The site we set out to cover on lipid A deacylase from Aromatoleum poses a mixed chemical problem. Across its strands and loops, greasy leucine and phenylalanine side chains lie close to acids and arginines. A binder has to shield the first kind from water without leaving the second stranded.

The target sequence: MRFTRRWRPPGLAGGMSFALALFAAATTCPAAQGVALQAGSYDSVDSVGVQWLLPVWYRAEWKNWRIASHPELQLNLLRSHSDKAAQAGAFATFRISPIRSGAYPYLEAGLGLHLFSEKKVGRRNLSTRFQFGELIGAGIAWGGRAGGEGETSVGLRLSHYSNAGLKQPNHGIEVFQLTVSHRF

The starting minibinder: LLELARIFFGNAQKDAKELIKDLDDDDVDPQDKFSTFLDIIQQILLGTVLTIIYYHFFVKSNQ

Folding the sequences together gives this model.
């Protein structure tokens, strides 16, 4: 006799209902949060991933330019030849864009803290599962206020993960991705 | 906090010396040179951020 308090979700239908509830909760949040999908390949490292974009926590404007910063969480699955790894972490990301109506270009940069499931990925010896991260990127955004509800973006992002020389060897790993995001 | 920042800046200096030496060496994989360059940038950014945090919390708040 199984213990009913350990409520097991009904098979696939239960899992789908839970996923739909999470999606609905995210879409009804009053803060302008977002999601992103990302995928790419660089230097024999293939990747796919998702981001959870948190609300913009810093905005500034001067003349015809604006800067916005948001925290983001990410999860990537990486493959290099037959090696596989998962990576999860957070970036503090800054975007700079011209103030204009309609679609606008942006540049972004970020710095973050991340964990890898492996200490080696392909030929890259990371030495530690913990890695600092940095990113640069560029893209086009539209459909809403910068960093606000309704904004959609498409861009390219190059990220670098390294232990900053705290343990050798520190080969680092670069990840290049197309990123598509939407805030709601 | 300041000691960790000095470690990051010191690591950046070491990597910069290595990169300058490697720029003349055609046998070094260009991808490895690029990775070293990115790591130097990361170390400088980390050191700078820690120094700013130290100044804001330790020096300014202790006045």
């Amino acid at each position: 006799m199984r213990f009913t308090r350990r409520w097991r979700p009904p098979g696939l239908a239960g899992g789908m209902s839970f996923a739909l509830a999470l999606f609905a909760a995210a879409t009804t949040c009053p803060a302008a949060q977002g999601v992103a999908l990302q995928a790419g390949s660089y230097d024999s490292v293939d990747s796919v991933g998702v981001q959870w974009l948190l609300p913009v926590w810093y905005r500034a404007e001067w003349k015809n330019w604006r800067i916005a910063s948001h925290p983001e969480l990410q999860l990537n699955l990486l493959r290099s030849h037959s090696d596989k790894a998962a990576q999860a972490g957070a970036f503090a990301t800054f975007r700079i864009s011209p103030i204009r109506s309609g679609a606008y270009p942006y540049l972004e940069a970020g710095l973050g803290l991340h964990l890898f499931s492996e200490k080696k990925v392909g030929r890259r010896n990371l030495s530690t599962r913990f890695q600092f991260g940095e990113l640069i990127g560029a893209g086009i955004a539209w459909g809403g206020r910068a960093g606000g509800e309704g904004e959609t973006s498409v861009g390219l992002r190059l990220s670098h993960y390294s232990n900053a020389g705290l343990k050798q060897p520190n080969h680092g790993i670069e990840v290049f991705q197309l990123t598509v995001s939407h805030r709601f | 906090l300041l000691e960790l920042a000095r470690i990051f800046f010191g690591n950046a200096q070491k990597d910069a010396k290595e990169l300058i030496k490697d720029l003349d060496d055609d046998d070094v994989d260009p991808q490895d040179k690029f990775s070293t360059f990115l790591d130097i940038i990361q170390q400088i950014l980390l050191g700078t951020v820690l120094t700013i945090i130290y100044y804001h919390f330790f020096v300014k708040s202790n006045q």

Every structure and every verdict on binding here came from computation, with nothing measured.

The binder began by laying its second helix across the site, with help from its own Phe8 and Asn11 on the first helix. A script picked the swaps, and each variant was built from the current lead. All swapped residues belong to the binder.

## Positions 39, 46 and 49

Versus the starting design, the Asp39Val, Leu46Pro and Val49Ile variant was predicted to be a far weaker binder. It had no reliable placement on the target. Asp39 had hydrogen-bonded to the target's Ser162 and Asn170, which a valine side chain cannot do. Leu46 had rested against the target's Leu111 and Phe132, and proline there risked kinking helix 2. Both seemed likelier culprits than the swap at Val49, which only grazed the target.

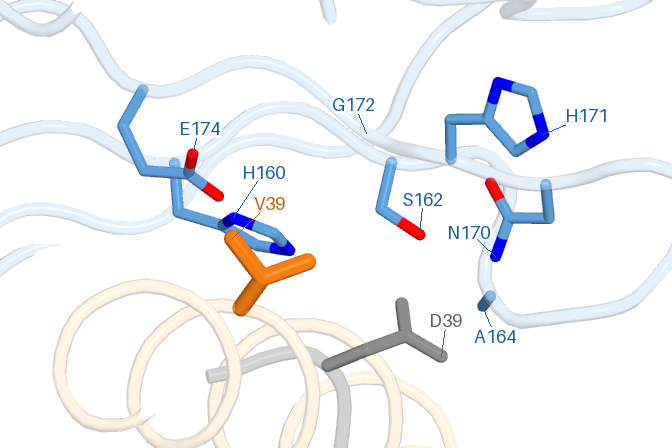
Asp39Val near the target's Ser162 and Asn170, with the variant overlaid on the earlier pose, the old side chain gray, the new one orange and target residues blue. Only one of the repeated predictions is pictured each time, with dashes for its possible hydrogen bonds; the discussion ignores those that don't recur across predictions.

## Positions 31, 32 and 35

In our screen, Gln31Ser, Asp32Ala and Ser35Val were predicted to weaken binding sharply. No convincing complex emerged. Gln31 had hydrogen-bonded to the target's Tyr42 and Glu174, Asp32 had formed a salt bridge with its Arg123, and Ser35 had bonded to its Arg124 and Glu174. Shorter or nonpolar replacements probably left this polar patch short of partners.

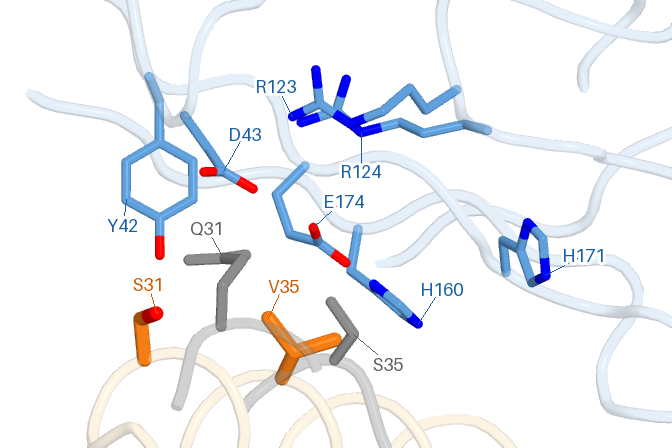
Gln31Ser and Ser35Val beside the target's Tyr42, Arg124 and Glu174.

## Positions 7 and 45

The call for Ile7Phe with Leu45Pro was that predicted binding fell steeply. The model could not place this variant with confidence. Ile7 had only brushed the target's Leu166, and Leu45 its Leu111, so lost contacts explained little. Proline lacks the backbone hydrogen that a helix needs, and it may have distorted the main binding surface.

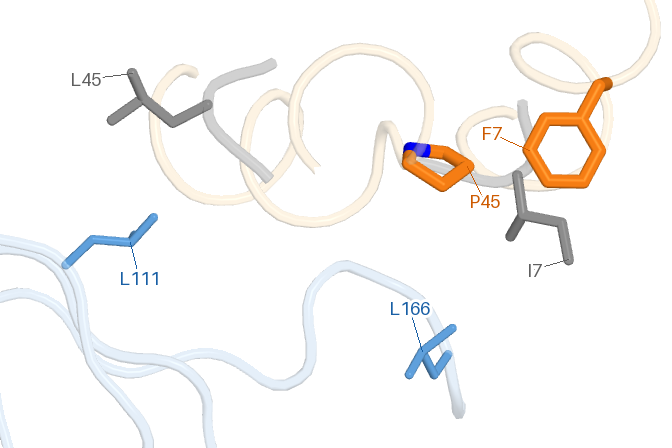
Leu45Pro and Ile7Phe near the target's Leu111 and Leu166, overlaid on the earlier pose.

## Positions 42 and 43

The Gln42Leu and Gln43Glu variant was predicted to bind the target better, and it became the current lead. Gln42 had hydrogen-bonded to the target's Ser162 and to the backbone of its Phe132. Leucine gave up those bonds but nestled against Phe132, Glu134 and Ser162, keeping a backbone bond to Glu134. A nonpolar side chain plausibly suited the aromatic ring, and it costs less to strip of water.

Glu43 still touched the target's Ala164, though without glutamine's bond to that backbone. Elsewhere, the binder's Asp32 gained a salt bridge to Arg124, and its Phe34 met the target's Tyr42. Neither swap could take sole credit.

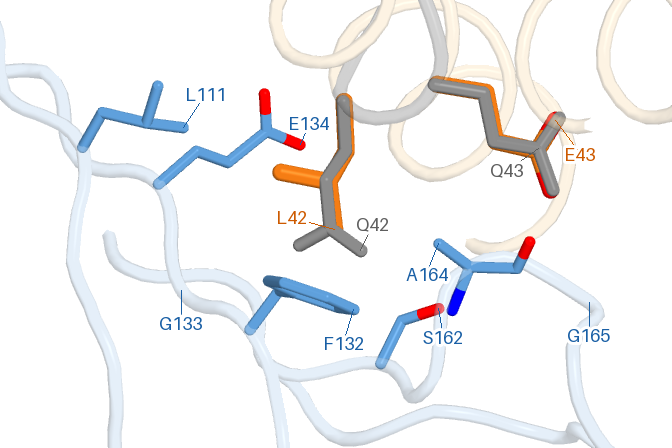
Gln42Leu and Gln43Glu among the target's Phe132, Glu134, Ser162 and Ala164.

## Positions 35, 38 and 41

Following Ser35Thr, Leu38Ile and Ile41Gly, the binder was expected to hold the target much more weakly. Its position became uncertain. Ser35 had bonded to the target's Arg124 and Glu174, Leu38 had lain against His160 and Glu174, and Ile41 against Glu134. Threonine and isoleucine branch close to the backbone, while glycine makes it flexible, so together they may have unsettled the helix.

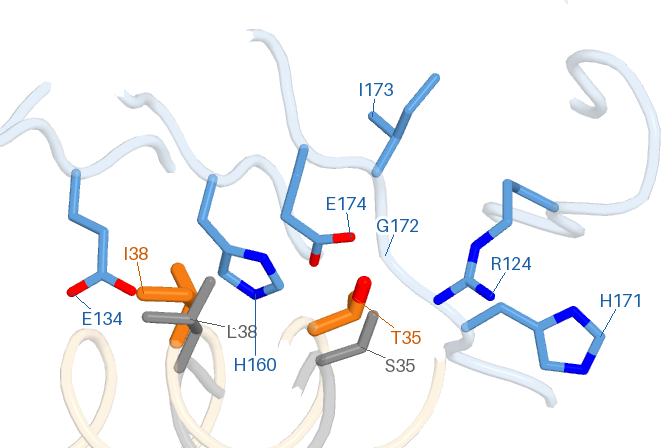
Ser35Thr and Leu38Ile by the target's Arg124, His160 and Glu174, overlaid on the earlier pose.

## Positions 18, 45 and 56

Versus the current lead, the Glu18Gln, Leu45Gln and His56Glu variant was predicted to be the stronger binder, and it took over. Leu45 had hardly reached the target's Leu111 and Glu134. Glutamine leaned on the leucine and hydrogen-bonded to the glutamate, a natural job for a carbon stalk with an amide tip.

Positions 18 and 56 had no lasting target contact before or after, which made Gln45 the likeliest contributor, though it was not tested alone. The gain came even though the binder's Asp29 lost a salt bridge to Arg123 and its Leu42 lost touch with Ser162.

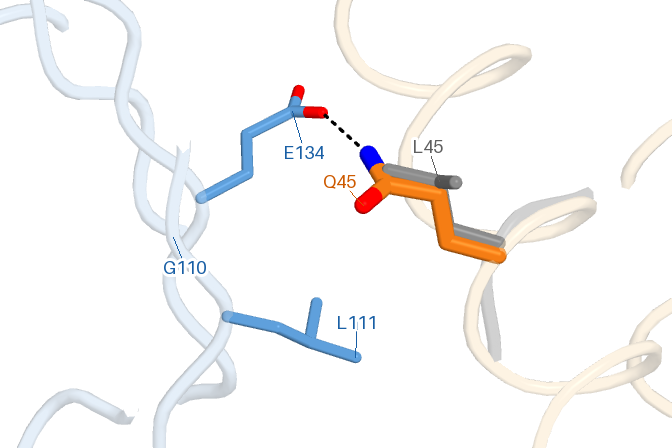
Leu45Gln beside the target's Gly110, Leu111 and Glu134.

## Positions 34, 38 and 46

Our screen predicted that Phe34Leu, Leu38Glu and Leu46Asn would greatly weaken binding. It found no trustworthy pose. Phe34 had covered the target's Leu158, Leu38 its His160 and Glu174, and Leu46 its Leu111 and Phe132. The swaps shrank one hydrophobic contact and made the others polar, and Glu38 may also have been repelled by Glu174.

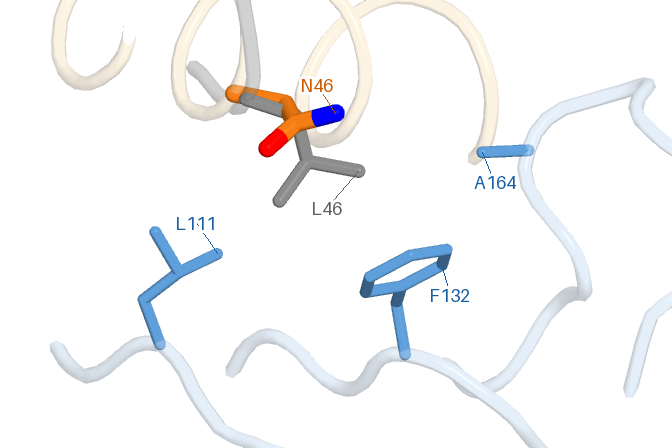
Leu46Asn near the target's Leu111 and Phe132, overlaid on the earlier pose.

## Positions 8, 42 and 46

For Phe8Met, Leu42Ile and Leu46Glu, the computed call was that binding dropped a long way. The complex was left unresolved. All of the original side chains had touched the target's Phe132, with Phe8 also reaching Ala164 and Leu166. Removing a ring, reshaping a leucine and adding a charge probably broke up this hydrophobic cluster.

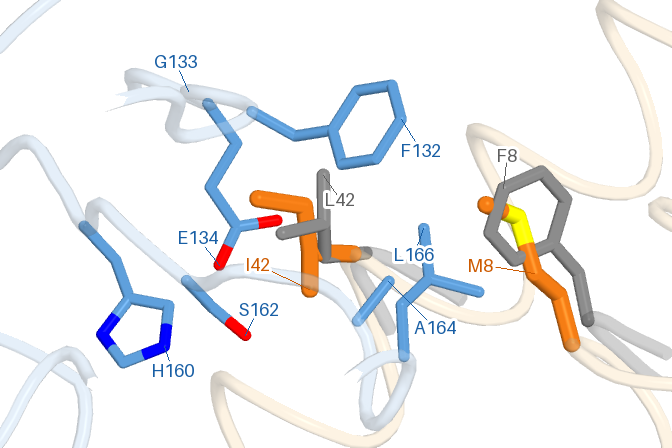
Leu42Ile and Phe8Met around the target's Phe132, Ala164 and Leu166.

## Positions 32 and 42

The Asp32Ser and Leu42Val variant bound the target far worse, by prediction. Ser32 made no steady contact where aspartate had paired with the target's Arg123 and Arg124. The shorter Val42 still touched Glu134 but no longer reached Phe132, and the binder's Gln45 lost its bond to Glu134. Charge pairing and hydrophobic cover went together, so either loss could have mattered more.

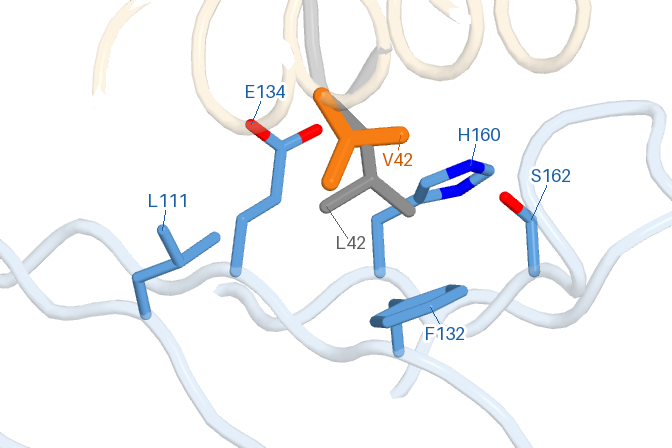
Leu42Val near the target's Phe132 and Glu134, with the old binder overlaid on the new pose.

## Positions 29, 41 and 58

Following Asp29Glu, Ile41Ser and Phe58Tyr, the binder was predicted to grip the target more strongly, and this became the current lead. Ile41 had by then only skimmed the target's Glu134. Serine hydrogen-bonded to it, giving the carboxylate a partner that a hydrocarbon could not supply. The binder's Leu42 also regained contact with Ser162.

Position 29, in a loop, lost its faint touch on Arg123, and position 58 stayed clear of the target. Ser41 therefore offered the simplest explanation, although no variant isolated it.

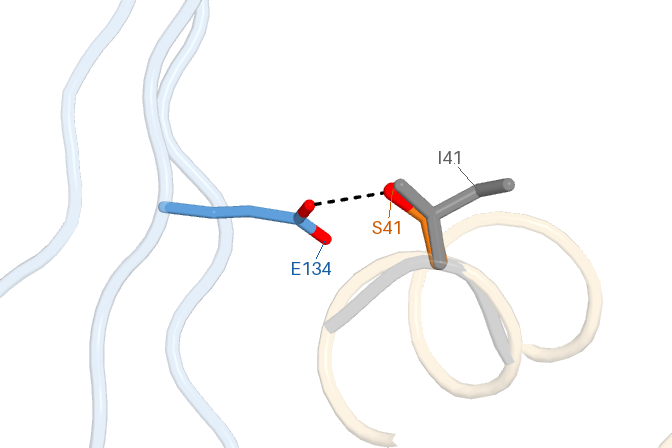
Ile41Ser next to the target's Glu134.

## Positions 10, 49 and 61

Versus the current lead, the Gly10Asp, Val49Ala and Ser61Pro variant was predicted to be about an equally good binder, and it was not carried forward. Positions 10 and 61 made no stable contact in either form, and alanine at 49 grazed the target's Leu111 much as valine had. This proline sat at the tail of helix 2, where it presumably had little to disrupt.

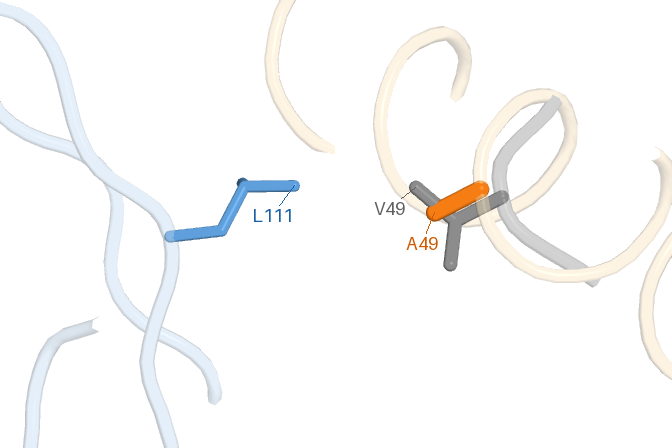
Val49Ala near the target's Leu111.

## Positions 32, 43 and 45

In our screen, Asp32Tyr, Glu43Gln and Gln45Leu were predicted to weaken binding severely. No dependable pose remained. Tyrosine removed the charge that had paired with the target's Arg123 and Arg124, leucine could not keep Gln45's bond to Glu134, and position 43 had been touching Ala164. Because Gln43 and Leu45 had both been present in the starting complex, the bulky Tyr32 was the main suspect.

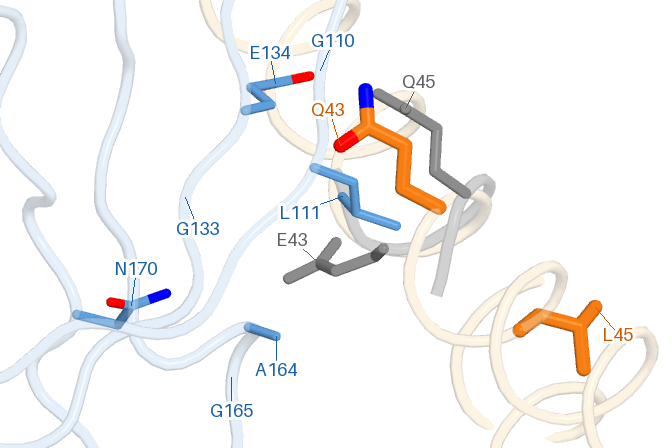
Gln45Leu and Glu43Gln by the target's Leu111, Glu134 and Ala164, overlaid on the earlier pose.

## Positions 34, 38 and 46 again

The call for Phe34Ile, Leu38Glu and Leu46Ala was a large fall in predicted binding. The binder found no settled position. Phe34's ring over the target's Leu158 was gone, an acid again replaced the leucine beside Glu174, and alanine was probably too short to cover Leu111 and Phe132. Glu38 was common to both variants at this trio of positions, but it never appeared alone.

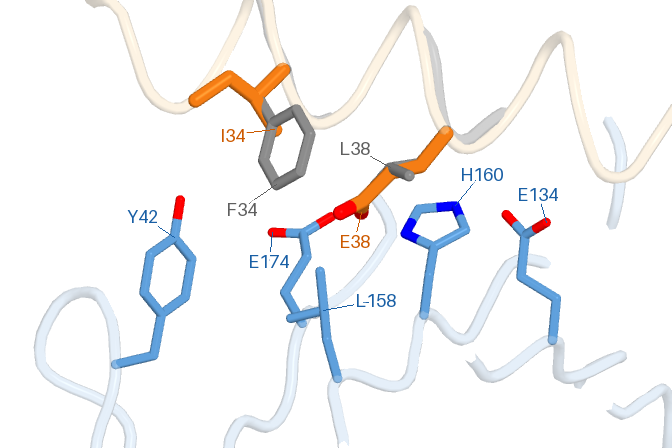
Leu38Glu and Phe34Ile near the target's Leu158, His160 and Glu174, overlaid on the earlier pose.

## Positions 42, 50 and 61

The Leu42Gln, Leu50Ala and Ser61Pro variant was predicted to bind the target worse. Glutamine still touched the target's Phe132 and Ser162, and it restored the hydrogen bonds to Ser162 and the Phe132 backbone, but it lost leucine's contact with Glu134. The binder's Asp39 also let go of Asn170, and its Leu46 of Leu111.

Positions 50 and 61 had no steady hold on the target either way. The result thus supported leucine at 42, and it suggested that a new hydrogen bond need not pay if neighboring contacts slip.

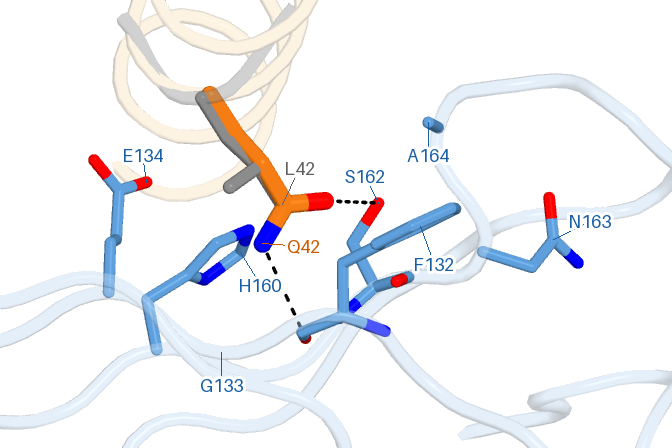
Leu42Gln among the target's Phe132, Glu134 and Ser162.

## Positions 8, 35 and 42

Following Phe8Gln, Ser35Ala and Leu42Phe, the binder was expected to bind much more weakly. The model offered no firm placement. Glutamine put a polar group where Phe8 had met the target's Phe132, Ala164 and Leu166, and alanine lacked the hydroxyl that had bonded to Arg124 and Glu174. Phenylalanine may also have been too large for Leu42's space among Phe132, Glu134 and Ser162.

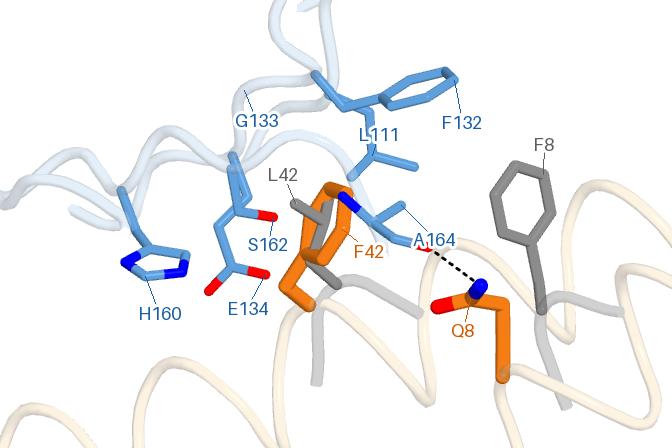
Leu42Phe and Phe8Gln around the target's Phe132, Glu134, Ser162 and Ala164.

## Positions 8, 42 and 45

Versus the current lead, the Phe8Met, Leu42Phe and Gln45Val variant was predicted to be a far weaker binder. Its pose could not be pinned down. Both side chains that had flanked the target's Phe132 at positions 8 and 42 changed shape, and valine could not replace Gln45's hydrogen bond to Glu134. Crowding by Phe42 was again plausible, but it could not be separated from the loss of Phe8.

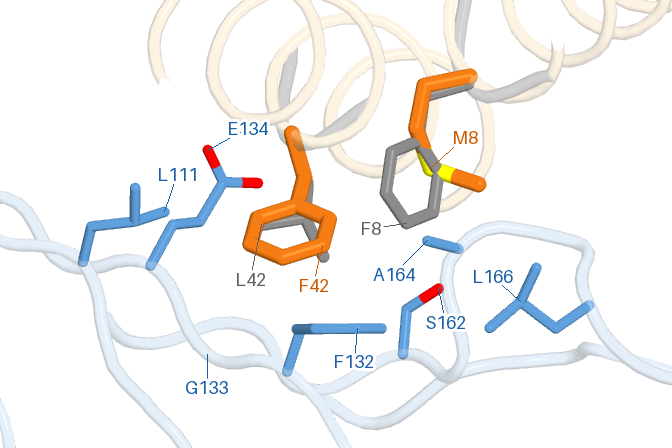
Leu42Phe and Phe8Met near the target's Phe132 and Leu166, overlaid on the earlier pose.

## The resulting design

The best design overall was the lead that emerged from Asp29Glu, Ile41Ser and Phe58Tyr. It also carried Gln42Leu, Gln43Glu, Glu18Gln, Leu45Gln and His56Glu. It was predicted to bind far better than the start, with a confidently modelled interface.

Its sequence: LLELARIFFGNAQKDAKQLIKDLDDDDVEPQDKFSTFLDISLEIQLGTVLTIIYYEFYVKSNQ

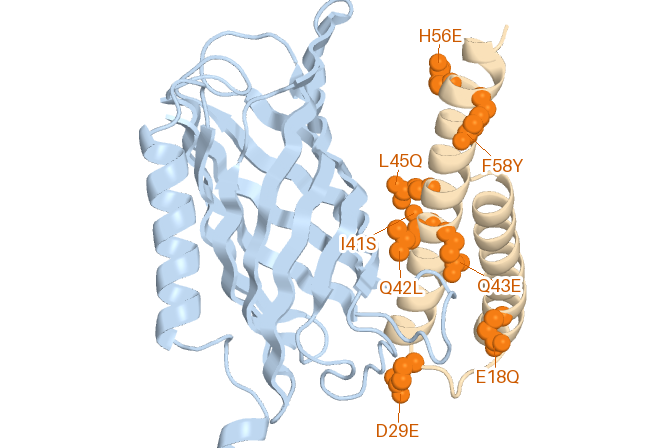
The whole final complex, with the target pale blue, the binder pale orange and side chains that differ from the start as orange spheres.

## What this target wants

Since swaps always came in groups, these preferences are inferences. The predictions favor hydrophobic cover for the target's Phe132 and its neighbors, supplied by the binder's Phe8, Leu42 and Leu46, with leucine the best fit tried at 42. Further along, they favor Phe34 against the target's Leu158 and Leu38 against its His160 and Glu174.

For the target's polar groups, they favor matched partners. The binder's Ser41 and Gln45 gave hydrogen bonds to Glu134, its Asp32 paired with Arg123 and Arg124, its Ser35 linked Arg124 and Glu174, and its Asp39 bonded to His160, Ser162 and Asn170. The binder's Asn11 and Glu43 met the target's Ala164 loop, and its Gln31 met Asp43.

The predictions argue against proline or glycine in the binding stretch of helix 2, an acid at 38, and polar or small residues at 46. They also disfavor giving up the ring at 8, the charge at 32 or the serine at 35. Positions off the interface, such as 10 and 61, looked the most forgiving.